Mutating a minibinder against rubrerythrin

Target, bacterial rubrerythrin: MRSQQGELDAVLMYQRLAKIVKTEEERAVFVQLAKEEGRHASVFHRYTKEALKPGRAKSYLIAVLYYVLGRNRLYKVIAKGEYDAAVAYEHLISEFPEVQSVKDDEKRHGDIVSALIQK

Starting binder: DEPSVVGPPDPDDPEGRYRYWIIPMPPRDGRRRYTIFYLRRATGEYEYRVVRAASLADAEAIAREIVAAQ

Predicted structure:
Amino acid sequence: MRSQQGELDAVLMYQRLAKIVKTEEERAVFVQLAKEEGRHASVFHRYTKEALKPGRAKSYLIAVLYYVLGRNRLYKVIAKGEYDAAVAYEHLISEFPEVQSVKDDEKRHGDIVSALIQK
Amino acid sequence: DEPSVVGPPDPDDPEGRYRYWIIPMPPRDGRRRYTIFYLRRATGEYEYRVVRAASLADAEAIAREIVAAQ
């Protein structure tokens, strides 16, 4: 339940980021991450069978934080969120095996967002 | 259109991280482009570069050359 909503909210968040970042490679990354979060939401939907809707609050917040914190600090926050999600999903894998691929993706997302910080 | 590609896990990385991740980009001047994230063995961190390649398969060949040259 909480996991499915979080994945749906992340779709809108990454779509918003893709519109505000300044380089083509950052835009391409966030477009792809939004797609992957949508796939993750579908994995959880198969277990919950609930038709949740993405919330816009996180996408508005992320846009504000982009301008307040700056790119690098925001990306650190995002990467931590991805790593925290990967850790949190571990306990679901025994009952819901498809969550393994979601966990692996969230770990990779954290690594990739972190790499965008480094020059 | 093209999907992203995740490379194999690096057997020498203690965290088992993937050697590379390739993301297709919009073409420029009629040429396809890809962002290649690759794991730098020397630092244990990912770096990236944008390359021109005719296809995802060609971009993956470039990514494999990058990681092999380490």
């Amino acid at each position: 339940m909480r996991s499915q909503q979080g994945e749906l909210d992340a779709v809108l968040m990454y779509q918003r980021l893709a519109k505000i970042v300044k380089t083509e490679e950052e835009r391409a990354v966030f477009v792809q991450l939004a797609k992957e979060e949508g796939r993750h939401a579908s994995v959880f939907h198969r277990y919950t069978k609930e038709a949740l809707k993405p919330g816009r609050a996180k996408s508005y917040l992320i846009a504000v934080l982009y301008y307040v914190l700056g790119r690098n600090r925001l990306y650190k926050v995002i990467a931590k969120g991805e790593y925290d999600a990967a850790v949190a999903y571990e306990h679901l894998i025994s009952e819901f095996p498809e969550v393994q691929s979601v966990k692996d993706d969230e770990k990779r997302h954290g690594d990739i967002v972190s790499a965008l910080i480094q020059k | 259109d093209e999907p992203s590609v995740v490379g194999p896990p690096d057997p020498d990385d203690p965290e088992g991280r993937y050697r590379y991740w390739i993301i297709p980009m919009p073409p420029r001047d009629g040429r396809r482009r890809y962002t290649i994230f690759y794991l730098r063995r020397a630092t244990g961190e990912y770096e990236y570069r944008v390359v021109r390649a005719a296809s995802l398969a060609d971009a993956e060949a470039i990514a494999r050359e990058i990681v092999a040259a380490q």

All structures and changes in binding described here are computed predictions, and none has been measured.

Step 1. Grafting V6A, E15Q, R28Y and T35A onto the starting binder, the first baseline, greatly loosens its predicted grip. Binder Val6 lies against target Arg108 in the baseline, and binder Arg28 forms a salt bridge with target Glu24, while the other two positions only graze the target. The variant has no reliable pose, so its contacts cannot be read.

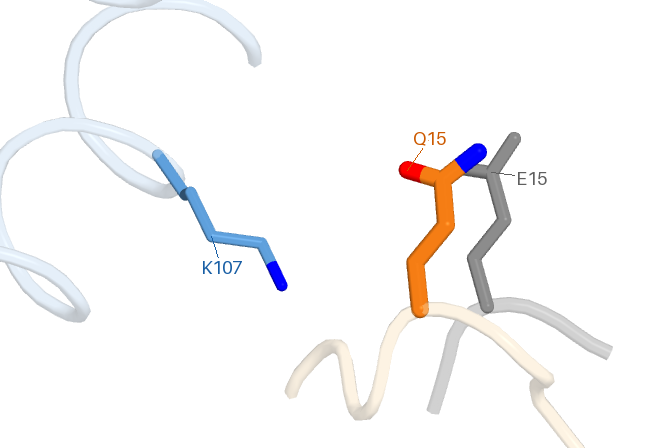
E15Q near target Lys107, with the old side chain gray, the new one orange and the target blue. Dashes in these pictures mark polar contacts in a single prediction; a bond that most other predictions lack is treated as absent in the text.

Step 2. The binder carrying M25V and Y48W is predicted to bind far more weakly than the baseline. Binder Met25 originally rests on target Glu24 and Glu25, and binder Tyr48 on target Glu25 and Leu116. A shorter valine or a bulkier tryptophan might spoil that fit, but the variant cannot be placed with confidence.

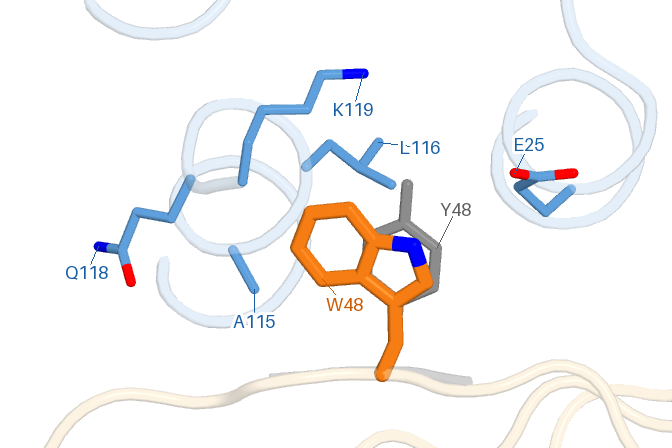
Y48W laid onto the earlier pose, with target Glu25, Ala115 and Leu116.

Step 3. With I23V and E45R in place, predicted binding rises sharply. The smaller binder Val23 keeps target Ala28 but gives up Val29, and binder Arg45 touches target Gln118 without the glutamate's hydrogen bond. These contacts do not explain the gain. Both mutations enter the baseline.

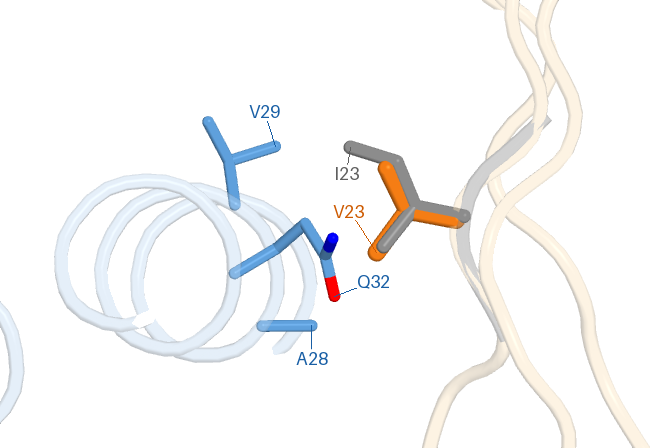
I23V beside target Ala28, Val29 and Gln32.

Step 4. For W21Y, V23L, R33H and T35R, modelled binding deteriorates greatly relative to the baseline. Binder Trp21 spans target Val29, Gln32, Leu33, Arg108 and Ile112, whereas tyrosine keeps only Arg108 and hydrogen-bonds to target Asp111. Binder position 23 moves from target Ala28 to Gln32 and Ile112. Binder His33 loses the arginine's salt bridge to target Glu24, and a new one from binder Arg35 to target Glu25 apparently cannot compensate.

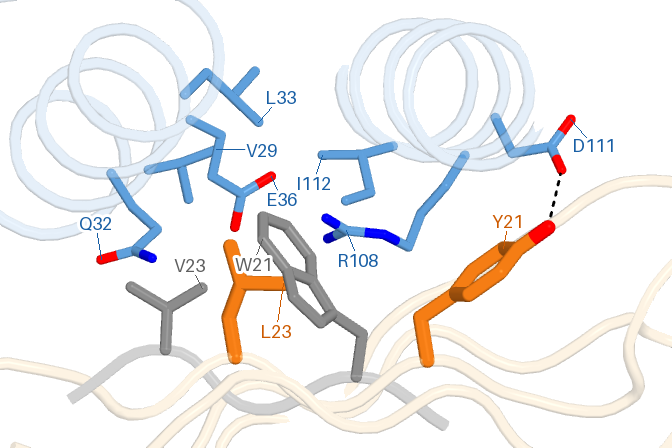
W21Y and V23L among target Gln32, Arg108, Asp111 and Ile112.

Step 5. Adding S4A and W21N to the baseline loosens its predicted hold. Binder Ala4 lacks the hydroxyl that bonds to target Gln32. Binder Asn21 hydrogen-bonds to target Arg108 and still meets Ile112, but no longer covers Val29, Gln32 and Leu33. Either loss could matter.

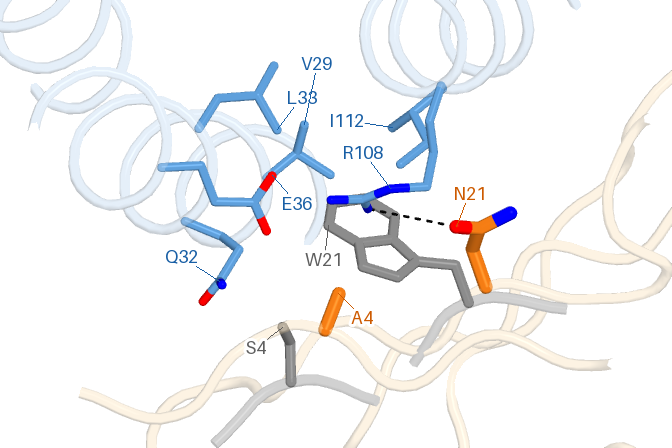
W21N and S4A with target Gln32, Glu36, Arg108 and Ile112.

Step 6. A variant with M25V and F37Y falls far short of the baseline in computed binding. No trustworthy pose emerges. In the baseline, binder Phe37 sits on a hydrophobic patch of target Val29, Ile112, Ala115 and Leu116, where a hydroxyl may be costly to bury. M25V also features in step 2, so it remains a suspect.

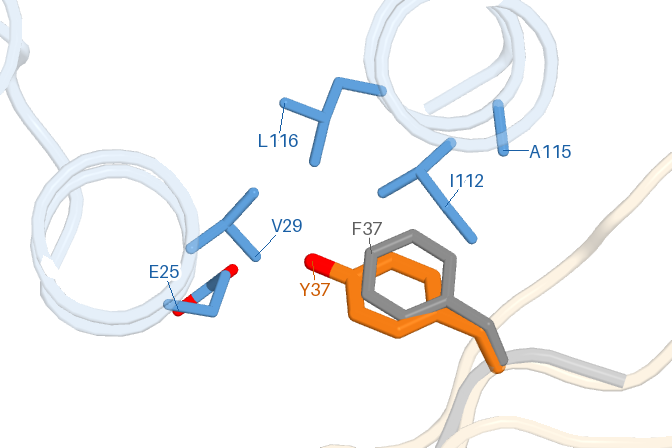
F37Y laid onto the earlier pose, with target Val29, Ile112, Ala115 and Leu116.

Step 7. With V23I and T35L, predicted binding rises. The restored binder Ile23 reaches target Val29 and Gln32 as well as Ala28, and binder Leu35 leans on target Glu25, which threonine only brushes. The larger nonpolar side chains plausibly fill the interface better, although binder Glu15 loses a salt bridge to target Lys107. This becomes the baseline.

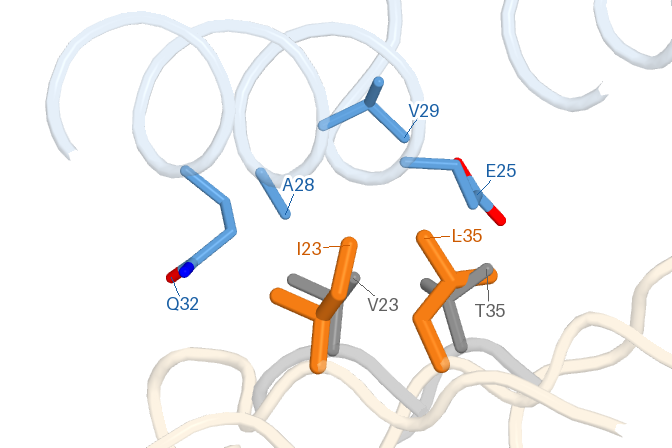
V23I and T35L beside target Glu25, Ala28, Val29 and Gln32.

Step 8. For Y18P, W21V, V50L and E65A, expected binding deteriorates from the baseline. Binder Pro18 and Leu50 hardly reach target Arg108 and Glu25, respectively, where their predecessors make firm contact. Binder Val21 keeps target Ile112 but trades Gln32 and Leu33 for Arg108. Binder position 65 has no stable contact either way, so thinner packing at the other sites is a likely cause.

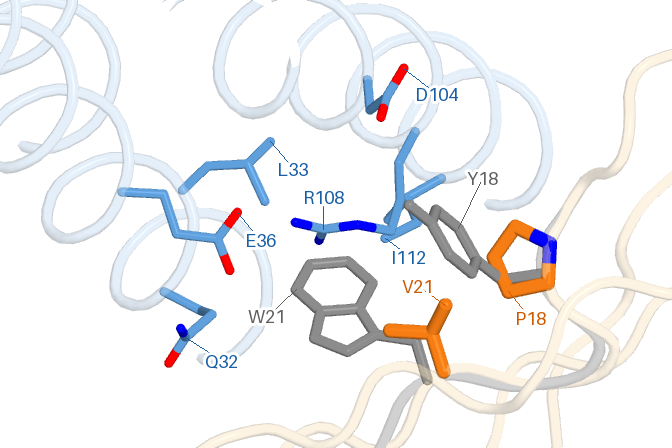
W21V and Y18P near target Gln32, Leu33, Arg108 and Ile112.

Step 9. Grafting S4A and Y48K onto the baseline weakens its modelled grip. Binder Lys48 turns the tyrosine's contact with target Glu25 into a salt bridge and still touches Leu116. Binder Ala4 again forfeits the hydrogen bond to target Gln32, which may outweigh the new charge pair.

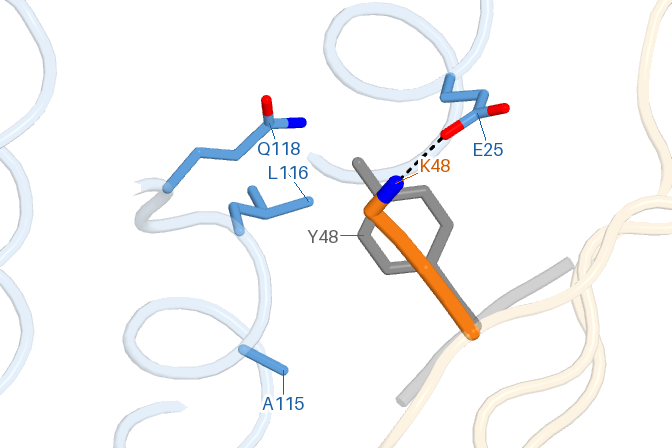
Y48K with target Glu25 and Leu116.

Step 10. The binder carrying E15R, W21N, Y38W and Y48K outperforms the baseline in predicted binding. Binder Asn21 leaves target Gln32 and Leu33, keeps Ile112 and hydrogen-bonds to Arg108, while binder Lys48 leaves target Leu116 and pairs with Glu25. Binder Arg15 retains a backbone hydrogen bond to target Lys107, and binder position 38 makes no lasting contact.

Binder Ser4 switches its hydrogen bond from target Gln32 to Glu36. W21N and Y48K each lose ground earlier alongside S4A, which suggests that the serine matters, though no variant isolates it. All four mutations are carried forward.

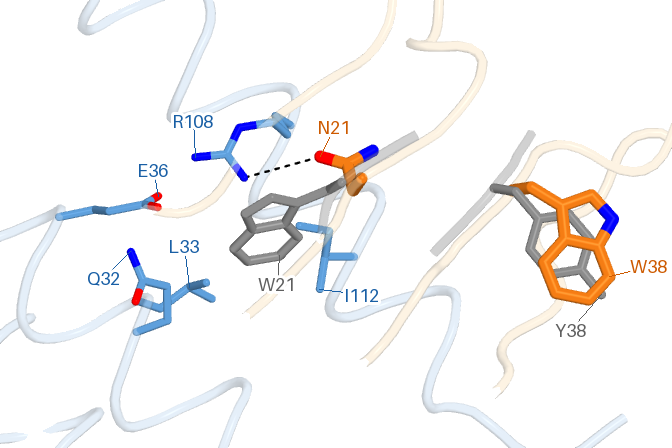
W21N and Y38W, with target Gln32, Glu36, Arg108 and Ile112.

Step 11. With F37I and R45W in place, computed binding falls steeply. The pose shifts: binder Ile37 meets target Arg108 and Asp111 instead of the hydrophobic patch, and binder position 45 moves from target Lys119 to Lys103 and Lys107. The hydrogen bond from binder Asn21 to target Arg108 disappears. The phenyl ring may be what holds the binder in register.

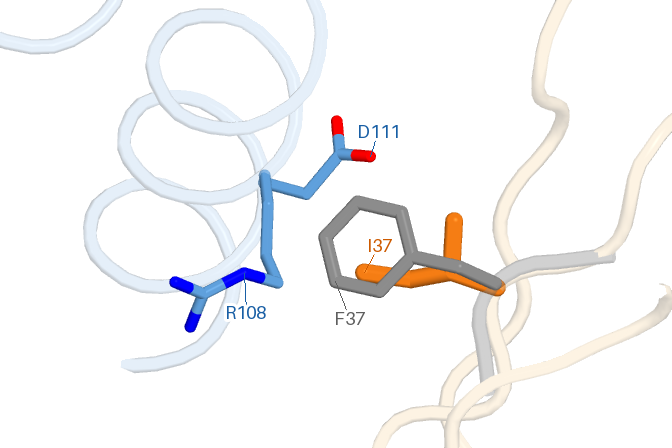
F37I with target Arg108 and Asp111, the old binder laid onto the new pose.

Step 12. For D1N and R17Y, predicted binding declines relative to the baseline. Neutral binder Asn1 cannot keep the aspartate's salt bridge to target Lys35, and binder Tyr17 lies on target Lys107 rather than Asp111. Each mutation removes a charge that complements its target neighbor, a possible reason for the decline.

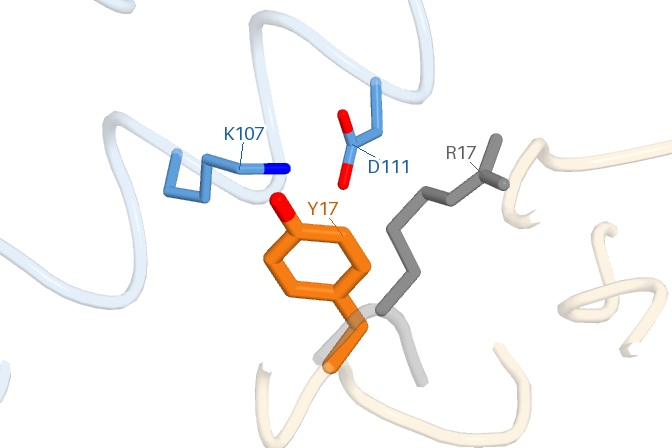
R17Y near target Lys107 and Asp111.

Step 13. Putting E2K and F37Y into the baseline greatly loosens its predicted grip. The binder adopts a different pose, in which its Tyr37 abandons the hydrophobic patch and hydrogen-bonds to target Asp111. Binder position 2 loses only a glancing contact with target Gln32, making the tyrosine the likelier cause.

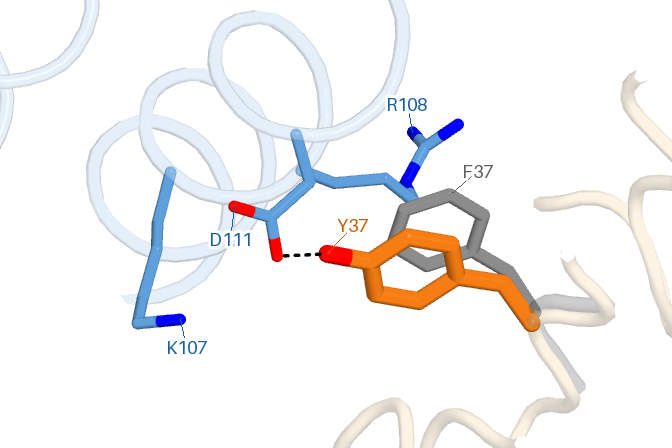
F37Y with target Lys107, Arg108 and Asp111, the old binder laid onto the new pose.

Step 14. A variant carrying D1Q, Y18P, R28D and R45E roughly matches the baseline in modelled binding. Binder Gln1 replaces the salt bridge to target Lys35 with a hydrogen bond, binder Pro18 largely releases target Arg108, and binder Asp28 loses the pairing with target Glu24. Binder Glu45 forms a salt bridge with target Lys119, which arginine merely touches, perhaps offsetting those losses. The baseline stays.

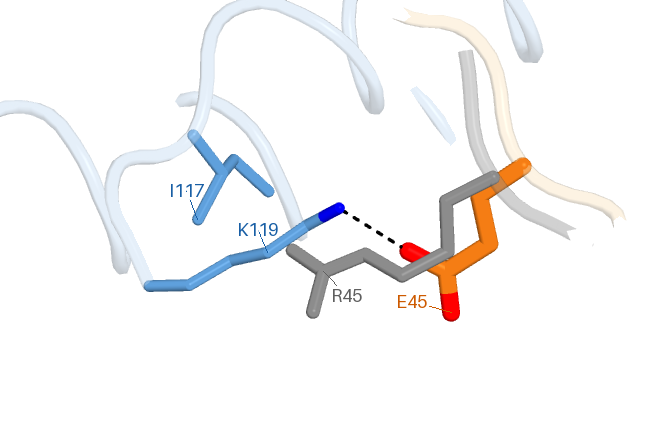
R45E beside target Ile117 and Lys119.

Step 15. With P24R and M25I, predicted binding drops sharply. Binder position 24 is marginal to the interface before and after, but binder Ile25 contacts target Ala28 in place of Glu24 and Glu25. The links from binder Asp1 and Ser4 to target Lys35 and Glu36 also vanish. Losing either the proline's rigidity or the methionine's reach could be responsible.

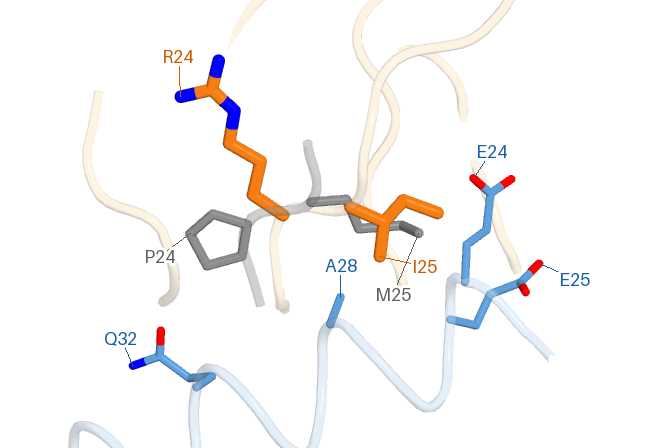
M25I and P24R with target Glu24, Glu25, Ala28 and Gln32.

Step 16. For S4D, N21D, R33P and R45H, computed binding deteriorates greatly from the baseline. There is no dependable pose to inspect. Judging from the old contacts, binder Asp4 might repel target Glu36, and binder Pro33 would remove a salt bridge to target Glu24 and could distort its own strand. The effects at binder positions 21 and 45 are unclear.

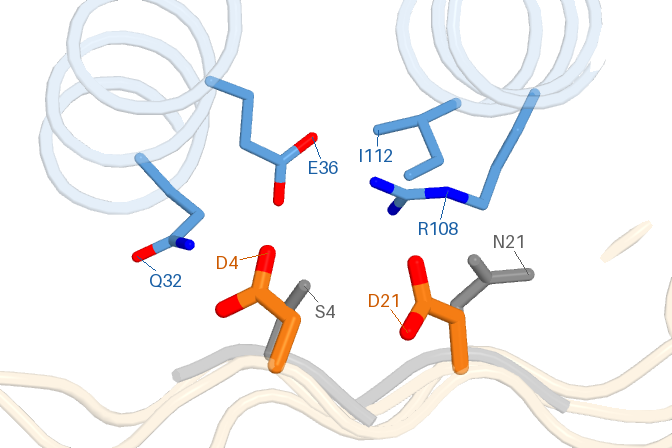
N21D and S4D laid onto the earlier pose, with target Gln32, Glu36, Arg108 and Ile112.

The best design is that of step 10, which differs from the start by E15R, W21N, T35L, Y38W, E45R and Y48K. It is predicted to bind far better than the starting binder, with a confidently modelled interface.

Final binder: DEPSVVGPPDPDDPRGRYRYNIIPMPPRDGRRRYLIFWLRRATGRYEKRVVRAASLADAEAIAREIVAAQ

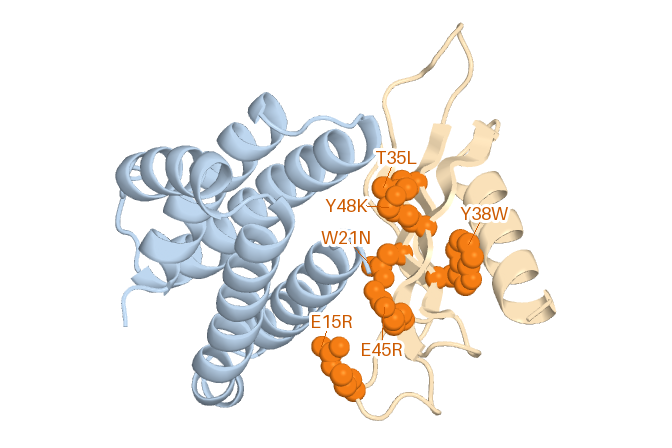
The final complex, with the target pale blue, the binder pale orange and side chains that differ from the start as orange spheres.

The predictions favor a nonpolar center, with binder Phe37 on target Val29, Ile112, Ala115 and Leu116, supported by aliphatic side chains at binder positions 23 and 35. At the target's acidic Glu24 and Glu25, they favor the binder's flexible Met25 and positive residues such as Arg33 and Lys48.

On the polar rim, the favored design pairs binder Ser4 with target Glu36, binder Asn21 with target Arg108, binder Asp1 with target Lys35, and binder Arg17 with target Asp111. Binder positions 28 and 45 can tolerate charge reversal, at least in one combination.

The predictions argue against tyrosine or isoleucine at binder position 37, beta-branched residues at 25, and replacing the binder's Ser4 or Arg33. Every step combines mutations, so each of these preferences is an inference.